Interviewer: The target is a C40 family peptidase from Mycobacterium: MPPGRGGQAVQAALSKLGRPYVWGAKGPSAFDCSGLTGWAWRQAGVQLGPDTYTQVNQGVAVPPGEVRAGDLIFPKASYDGRGPGHVMLAISSTQVVHAPQTGDVVRIAPMPPGFIARRPVAT

The starting antibody Fv, numbered sequentially along each chain, is: VH: EVQLVQSGAEVKKPGESLKISCKGSGYDVTKYAIGWVRQMPGKGLEWMGIIDLKHSVTRYSPSFQGQVTISADKSISTAYLQWSSLKASDTAMYYCARMVGIRERNTYFDYWGQGTLVTVSS VL: QSVLTQPPSVSGAPGQRVTISCTGSSSLNLDRVYVHWYQQLPGTAPKLLIYGDNKRASGVPDRFSGSKSGTSASLAITGLQSEDEADYYCQSYLYSEYVIVFGGGTKLTVL

This is the structural model for those sequences.
């Protein structure tokens, strides 16, 4: 049984653990935060917008208690008055994968304590 | 405390190669990208591209893709800008600058090198 | 043509207030990005003045301020001094192309 689209996106993102964060990079060898989520979902056949400020409006809203693999996670602490400054990809209800910042790599992290979640849908 | 020190002015002929440098000090160079900016004589500032010194991963402005090579040697905290074959139109001041990136929409340059004047003439 | 448009020049007398505008083209809605400002004194490298629309860089006097409304950003200089004579550049991010963009620059003359 093939995984659902969210599971495919997570598998793709996890295949890139250890790849460097680079501002404006969109894969496959380096990523910024929205580049990782965009690249991962493209492997599942879904096109996302080019940055966090676009991606936060895509798909359907997800209540925090209903987060599942593949959901886009926008930490409230990353909001800068224009929208979220960061995006992560949910692995589960408790873990994310993301490209955090310059000098870091694609890695797994705990789900942030406050966030907005979106579930991409096929277009 | 934070310093970016660039290599000295260059006078070259068309067709010659050139590699100029930008050495960072006073901060952890592996936590910042370095951008290159061109200023043609009497003109404004043009972003050329960036490099992450830790991983040597580059991004180029579309206007400069294929026109220059950006590289780094993290062991000496140095970024480079390189031409394989200079043209007279490459005559300009070239700056390196430390990029502060709060994601792609809030990105600016907080410290600048002193500039390297490149003059290309017959 | 330009993604960020600045007037080519502005002038003011010592002690006066001047403003320098920076206007985004149809391809760049400044409400969706941040605008930064640089001062370039004659013969020197650019220096960060204002970042994040309105935050002063370290060591920048409070007579320099930034603001943004709609598609336009503004650098204001009050108490104009002769050492303020310089070129001023706005800078932002063109998110549709993933590139950093500078305005064309504004020459400030102190009369």
């Amino acid at each position: 049984m093939p995984p659902g689209r969210g599971g495919q996106a997570v598998q793709a993102a996890l295949s890139k653990l250890g790849r460097p964060y680079v501002w404006g990079a969109k894969g496959p060898s380096a990523f910024d935060c929205s580049g990782l989520t965009g690249w991962a979902w493209r492997q599942a056949g879904v096109q996302l917008g080019p940055d966090t400020y676009t991606q936060v409006n895509q798909g359907v809203a997800v209540p925090p208690g209903e987060v599942r693999a593949g959901d886009l996670i926008f930490p409230k602490a990353s909001y800068d008055g224009r929208g979220p400054g960061h995006v992560m990809l949910a692995i589960s209800s408790t873990q994310v994968v993301h490209a955090p910042q310059t000098g870091d790599v694609v890695r797994i992290a705990p789900m942030p304590p406050g966030f907005i979640a979106r579930r991409p849908v096929a277009t | 405390e934070v310093q970016l020190v660039q290599s000295g002015a260059e006078v070259k002929k068309p067709g010659e190669s050139l590699k100029i440098s930008c050495k960072g000090s006073g901060y952890d160079v592996t936590k910042y990208a370095i951008g290159w900016v061109r200023q043609m004589p009497g003109k404004g500032l043009e972003w050329m591209g960036i490099i992450d010194l830790k991983h040597s991963v580059t991004r180029y402005s579309p206007s400069f893709q294929g026109q220059v090579t950006i590289s780094a040697d993290k062991s000496i905290s140095t970024a480079y800008l390189q031409w394989s074959s200079l043209k007279a139109s490459d005559t300009a001041m070239y700056y390196c600058a430390r990029m502060v990136g709060i994601r792609e929409r809030n990105t600016y340059f907080d410290y600048w090198g002193q500039g390297t004047l490149v003059t290309v003439s017959s | 043509q330009s993604v960020l448009t600045q007037p080519p020049s502005v002038s003011g007398a010592p002690g006066q207030r001047v403003t320098i505008s920076c206007t985004g083209s149809s391809s760049l809605n400044l409400d969706r990005v941040y605008v930064h400002w640089y001062q370039q004194l004659p013969g020197t490298a650019p220096k960060l003045l204002i970042y994040g629309d309105n935050k002063r860089a370290s060591g920048v006097p409070d007579r320099f301020s930034g603001s943004k409304s709609g598609t336009s950003a503004s650098l204001a200089i009050t108490g104009l001094q002769s050492e303020d004579e310089a070129d001023y550049y706005c800078q932002s991010y063109l998110y549709s192309e993933y590139v950093i963009v500078f305005g064309g620059g504004t020459k400030l003359t102190v009369l």

Designer: All structures and outcomes here are computed predictions, untested by experiment.

Interviewer: What happens with VH V57I?

Designer: VH Val57 rests against target Pro20 and Val22. With isoleucine, predicted affinity falls. No reliable pose emerges, so crowding by the extra carbon is only a guess.

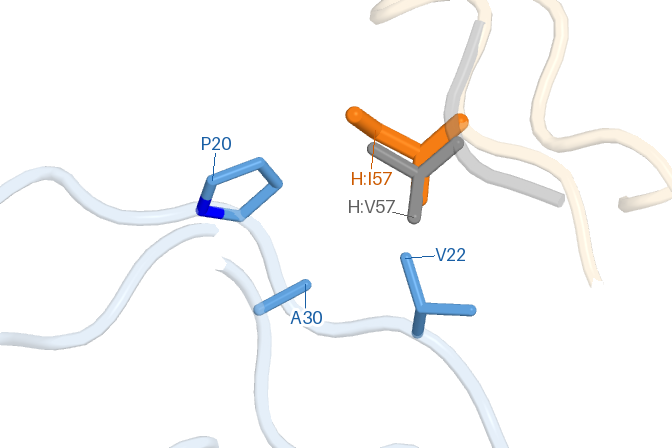
VH V57I near target Pro20, Val22 and Ala30, with the old side chain gray, the new one orange and target residues blue. Each close-up shows one of several predicted models, with close polar atoms joined by dashes; the discussion ignores those that don't recur across predictions.

Interviewer: And VL Y93I, where the tyrosine lies against target Trp23?

Designer: The swap is predicted to be tolerated, with no real gain, so the starting design remains the template. Isoleucine still meets Trp23, suggesting that this contact needs a hydrophobic surface but not necessarily a ring.

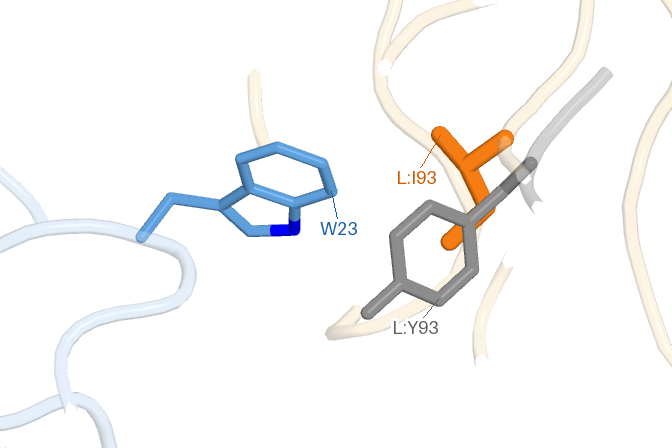
VL Y93I beside target Trp23.

Interviewer: What about pairing VH R59H with VH E104R?

Designer: VH Arg59 contacts target Val22, Gly24 and Ala25, hydrogen-bonding to the Gly24 backbone. VH Glu104 hydrogen-bonds to target Ser34, close to the acidic Asp32 and Asp51. The pair comes out far behind in the prediction. There is no dependable structure, and either swap could be responsible.

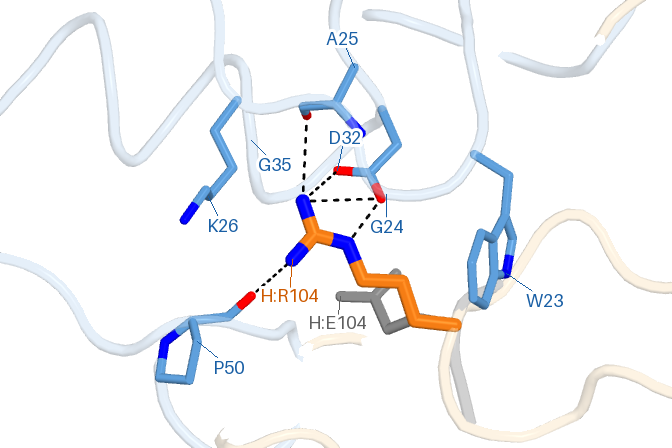
VH E104R near target Trp23, Lys26 and Asp32.

Interviewer: How does VH R105Y fare?

Designer: VH Arg105 forms a salt bridge with target Asp51 and leans on Tyr53. Tyrosine is predicted to weaken binding greatly. Its placement is uncertain, but the large neutral ring may suit this polar spot poorly.

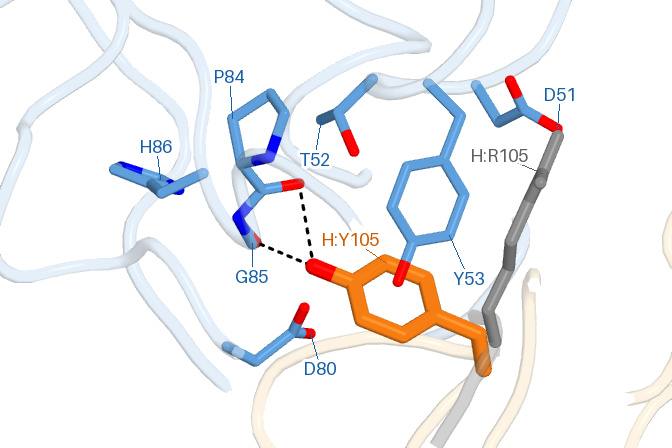
VH R105Y near target Asp51, Thr52 and Tyr53.

Interviewer: Next come VH Y32T and VH V57T together.

Designer: VH Tyr32 grazes target Thr102, while VH Val57 covers target Pro20 and Val22. Predicted affinity falls steeply, and no trustworthy pose results. A hydroxyl may be unwelcome on that hydrophobic patch, but the two effects cannot be separated.

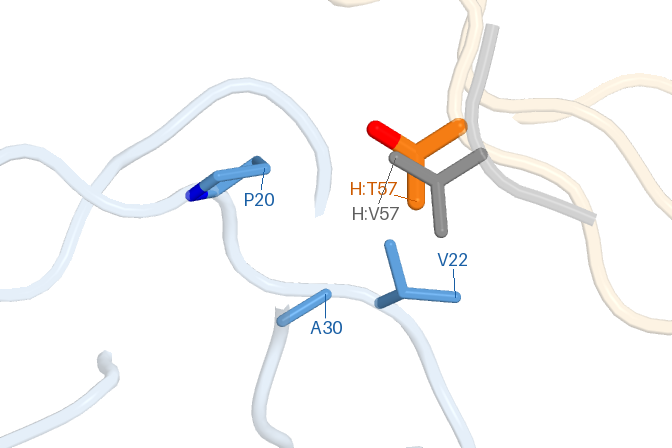
VH V57T beside target Pro20, Val22 and Ala30.

Interviewer: What does VH R105H do, replacing that arginine against target Asp51 and Tyr53?

Designer: Predicted affinity rises sharply, and this becomes the template. Histidine keeps both neighbours and hydrogen-bonds to Asp51. VL Arg32 now supplies the salt bridge to target Asp51, also touching Tyr53 and hydrogen-bonding to Thr54. The compact polar ring probably fills the site while letting that other arginine approach.

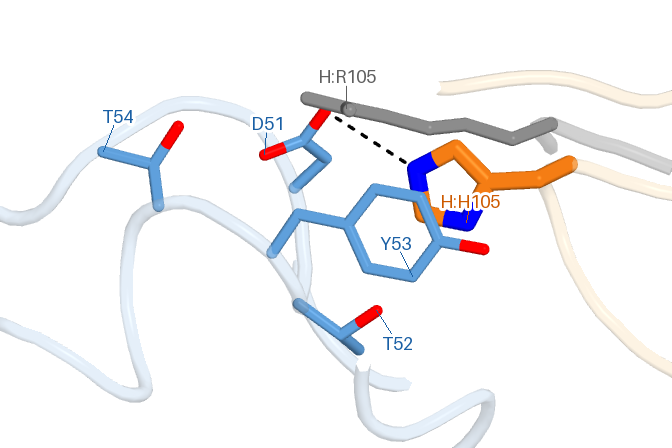
VH R105H with target Asp51, Thr52, Tyr53 and Thr54.

Interviewer: And VH Y32D with VH I102E?

Designer: VH Tyr32 only brushes target Thr102, and VH Ile102 has no lasting target contact. The pair is predicted to be very damaging, with no credible pose. The old contacts don't explain this, though the added charges might disturb the binder's loops.

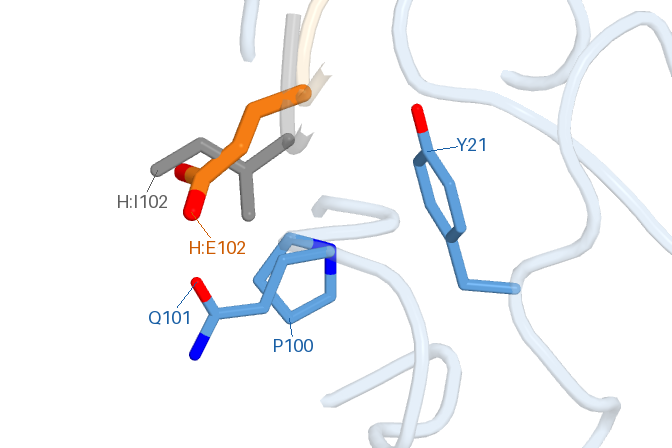
VH I102E near target Tyr21, Pro100 and Gln101.

Interviewer: What about VH E104H alone?

Designer: In this template, VH Glu104 hydrogen-bonds to target Ser34 and Thr52, and through its backbone to Trp23, with Asp32 and Asp51 nearby. Histidine comes out far behind in the prediction. Its pose is unresolved, but glutamate's hydrogen bonds plausibly outweigh any repulsion from the aspartates.

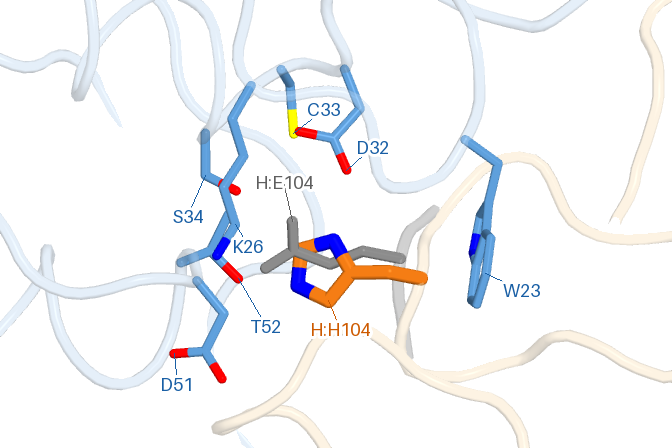
VH E104H among target Asp32, Ser34, Asp51 and Thr52.

Interviewer: The next step is VH R103S, where arginine touches target Gly85 and His86.

Designer: This is predicted to strengthen binding, and it joins the template. Serine keeps only the Gly85 contact. Perhaps the long, flexible arginine costs more to hold in place than it returns.

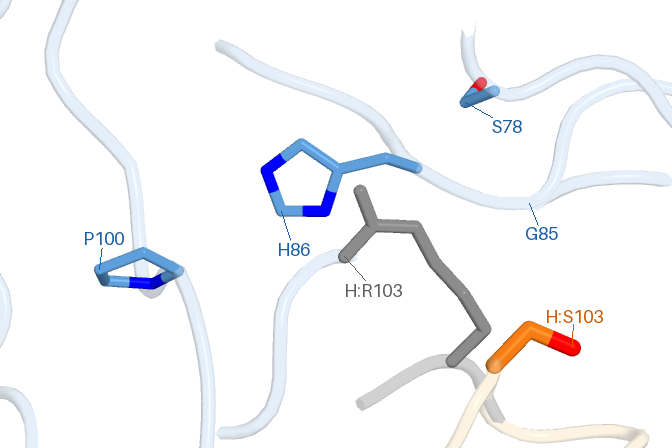
VH R103S near target Gly85 and His86.

Interviewer: How about VH G101N plus VH T107V?

Designer: VH Gly101 makes no consistent contact, while VH Thr107 touches and hydrogen-bonds to target Trp23. The pair is predicted to be advantageous, and both swaps carry forward. VH Asn101 hydrogen-bonds to target Tyr21, and both new side chains lie against Trp23, as VL Tyr98 now does. Enclosing the tryptophan better may outweigh contacts lost elsewhere, but neither swap can take the credit alone.

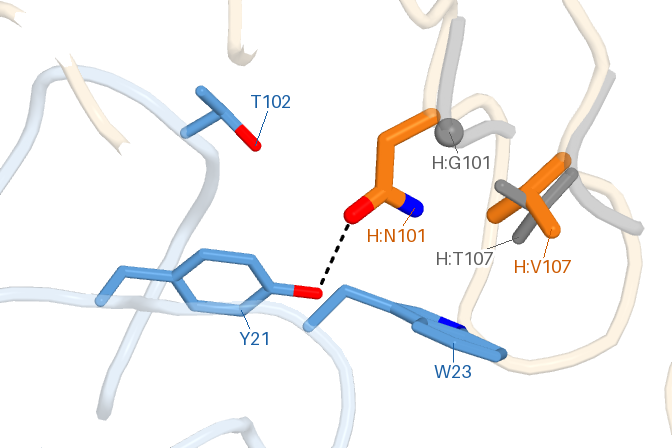
VH G101N and VH T107V with target Tyr21, Trp23 and Thr102.

Interviewer: And VL Y95L, at a tyrosine with no stable hold on the target?

Designer: It comes out level in the prediction, so the template stays. Leucine just grazes target Asp51, which suggests a peripheral position.

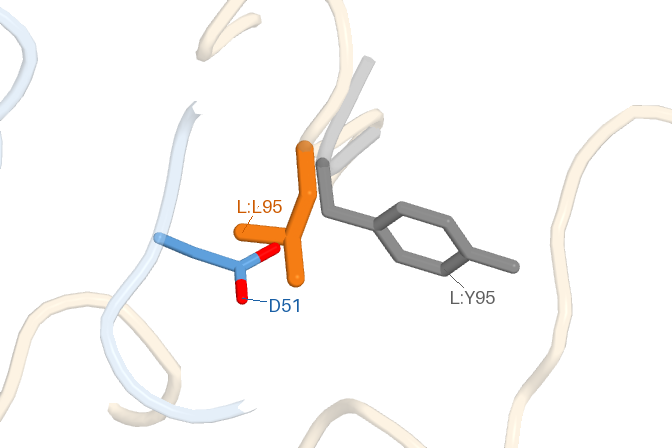
VL Y95L near target Asp51.

Interviewer: What does VH N101F do?

Designer: VH Asn101 has its hydrogen bond to target Tyr21 and its contact with Trp23. With phenylalanine, predicted affinity falls. The ring touches target Tyr21, Trp23 and Gln101, but the added packing apparently cannot replace the hydrogen bond.

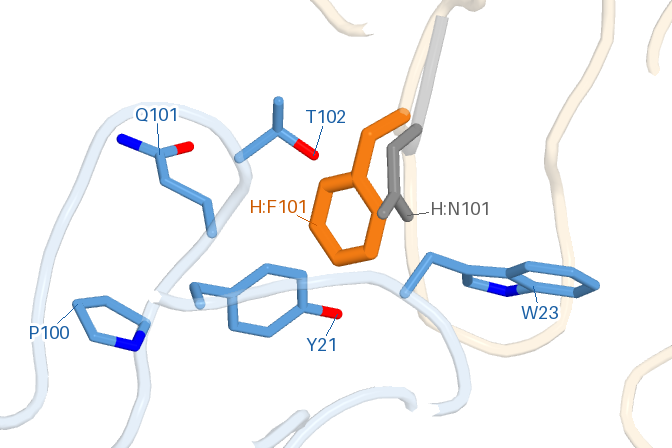
VH N101F among target Tyr21, Trp23 and Gln101.

Interviewer: And VH H105G?

Designer: VH His105 now sits against target Asp51 and Tyr53 and hydrogen-bonds to Thr52. Glycine is predicted to weaken binding severely. It scarcely reaches Tyr53, and VH Glu104 loses its hydrogen bonds to target Thr52. Despite new contacts nearby, the loop seems to need histidine to seat it.

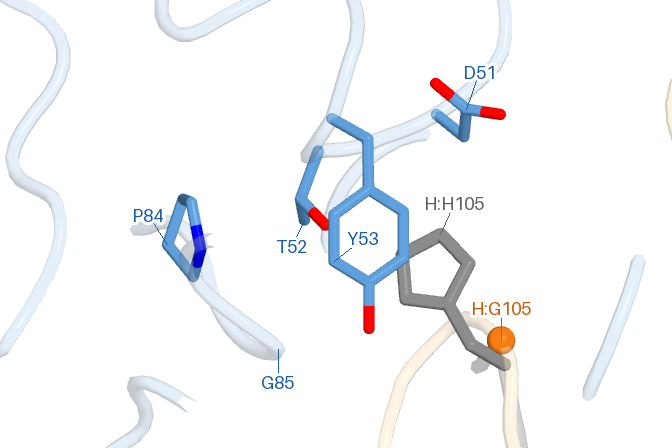
VH H105G beside target Asp51, Thr52 and Tyr53.

Interviewer: What if VH H105R comes with VL Y98K?

Designer: The histidine holds target Asp51, Thr52 and Tyr53. VL Tyr98 lies along target Trp23, Gly24 and Lys26 and hydrogen-bonds to the Pro50 backbone. Predicted affinity falls a long way. VH Arg105 forms a salt bridge with target Asp51, and VL Lys98 forms one with target Asp32 but leaves Trp23. Charge pairing seems a poor substitute for the rings' fit. The earlier comparison at VH 105 implicates arginine, leaving lysine's share unknown.

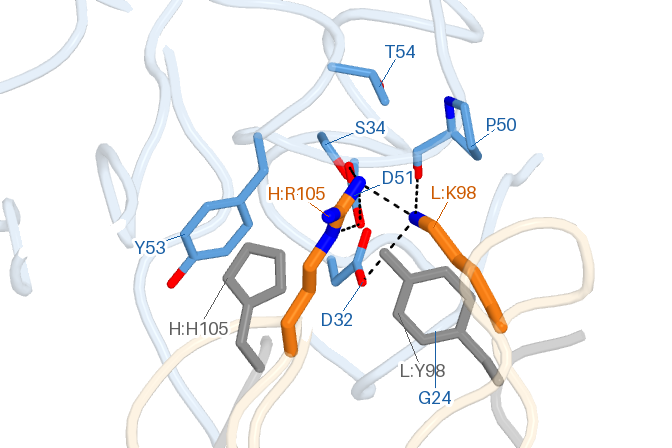
VL Y98K and VH H105R with target Asp32, Ser34, Asp51 and Tyr53.

Interviewer: How do VH D52R and VH K54I fare together?

Designer: VH Asp52 skims target Pro20, Tyr21 and Val22, and VH Lys54 hydrogen-bonds to the backbone of target Gly103. This step is predicted to be highly damaging. Arginine bonds to the target Tyr21 backbone, while isoleucine makes no persistent contact. The lost Gly103 bond, the bulky charge reversal or both could be responsible.

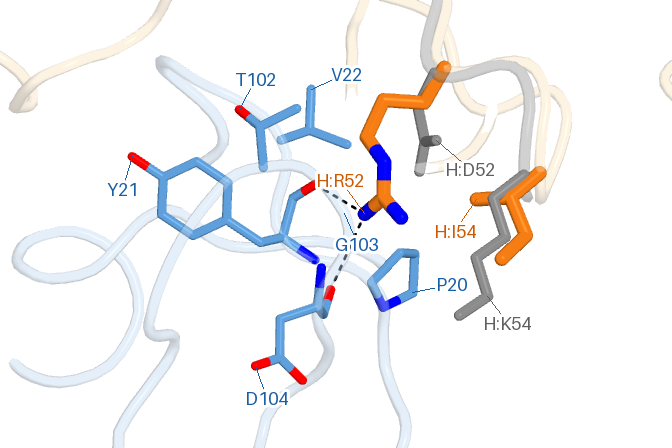
VH D52R and VH K54I near target Pro20, Tyr21, Val22 and Gly103.

Interviewer: What about VH I50Y, where isoleucine presses against target Trp23?

Designer: It comes out far behind in the prediction. Tyrosine touches target Val22 and Trp23 and bonds to the Trp23 backbone, while VH Arg59 loses target Ala25. Those contacts hardly explain so large a drop, though the ring may crowd its neighbours.

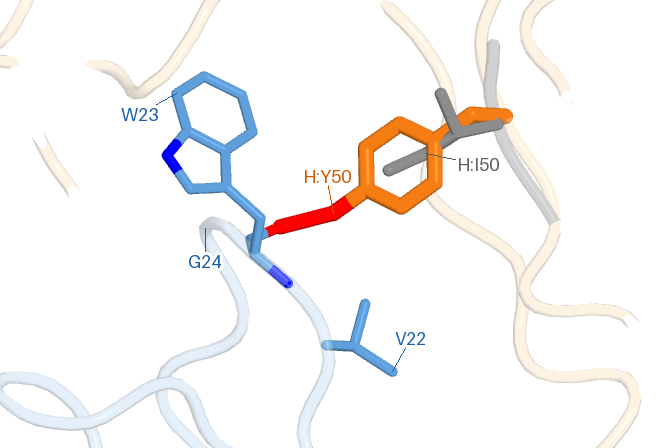
VH I50Y beside target Val22, Trp23 and Gly24.

Interviewer: And VL Y34F?

Designer: VL Tyr34 touches and hydrogen-bonds to target Asp80 and Arg82. Predicted affinity is about unchanged, and the template keeps tyrosine. Phenylalanine retains only the packing against Asp80, so the hydroxyl's bonds may offer little over bonds to water.

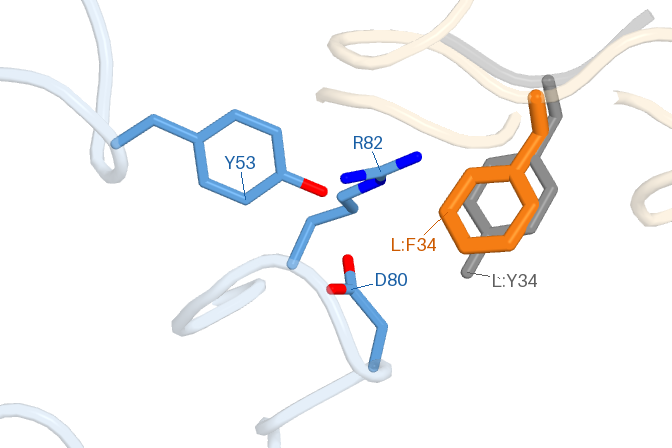
VL Y34F near target Tyr53, Asp80 and Arg82.

Interviewer: Which design ranks highest overall?

Designer: The one carrying VH G101N, R103S, R105H and T107V, which comes out far ahead of the start in the prediction, with a confidently modelled interface: VH: EVQLVQSGAEVKKPGESLKISCKGSGYDVTKYAIGWVRQMPGKGLEWMGIIDLKHSVTRYSPSFQGQVTISADKSISTAYLQWSSLKASDTAMYYCARMVNISEHNVYFDYWGQGTLVTVSS VL: QSVLTQPPSVSGAPGQRVTISCTGSSSLNLDRVYVHWYQQLPGTAPKLLIYGDNKRASGVPDRFSGSKSGTSASLAITGLQSEDEADYYCQSYLYSEYVIVFGGGTKLTVL

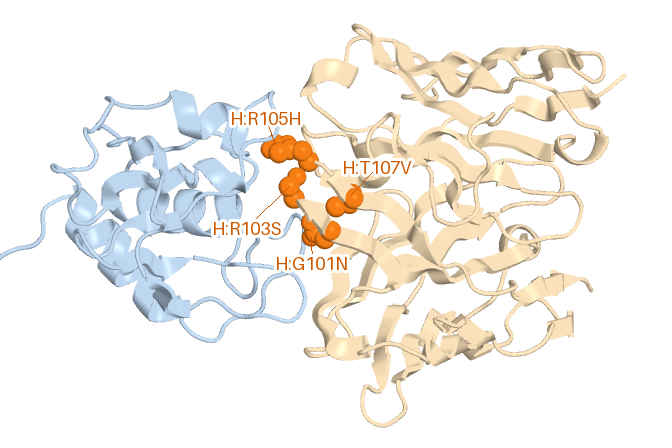
The final complex, with the target pale blue, the binder pale orange and side chains that differ from the start as orange spheres.

Interviewer: So what does this target want from a binder?

Designer: The predictions favor a snug hydrophobic surround for target Trp23, built from VH Ile50, Met99 and Val107 and VL Tyr93, Tyr98 and Ile100, with VH Val57 against target Pro20 and Val22. In the third VH loop, they favor well-placed polar groups: asparagine over phenylalanine at 101, a small serine at 103, glutamate at 104 despite its acidic neighbours, and especially histidine at 105, with VL Arg32 pairing with target Asp51.

VL 34, 93 and 95 tolerate the hydrophobic replacements tried. The predictions argue against extra bulk at VH 50 or 57, against arginine, tyrosine or glycine at VH 105, and against placing acids at both VH 32 and 102. They also warn against trading a well-fitting side chain for a positive charge simply because a target aspartate lies nearby.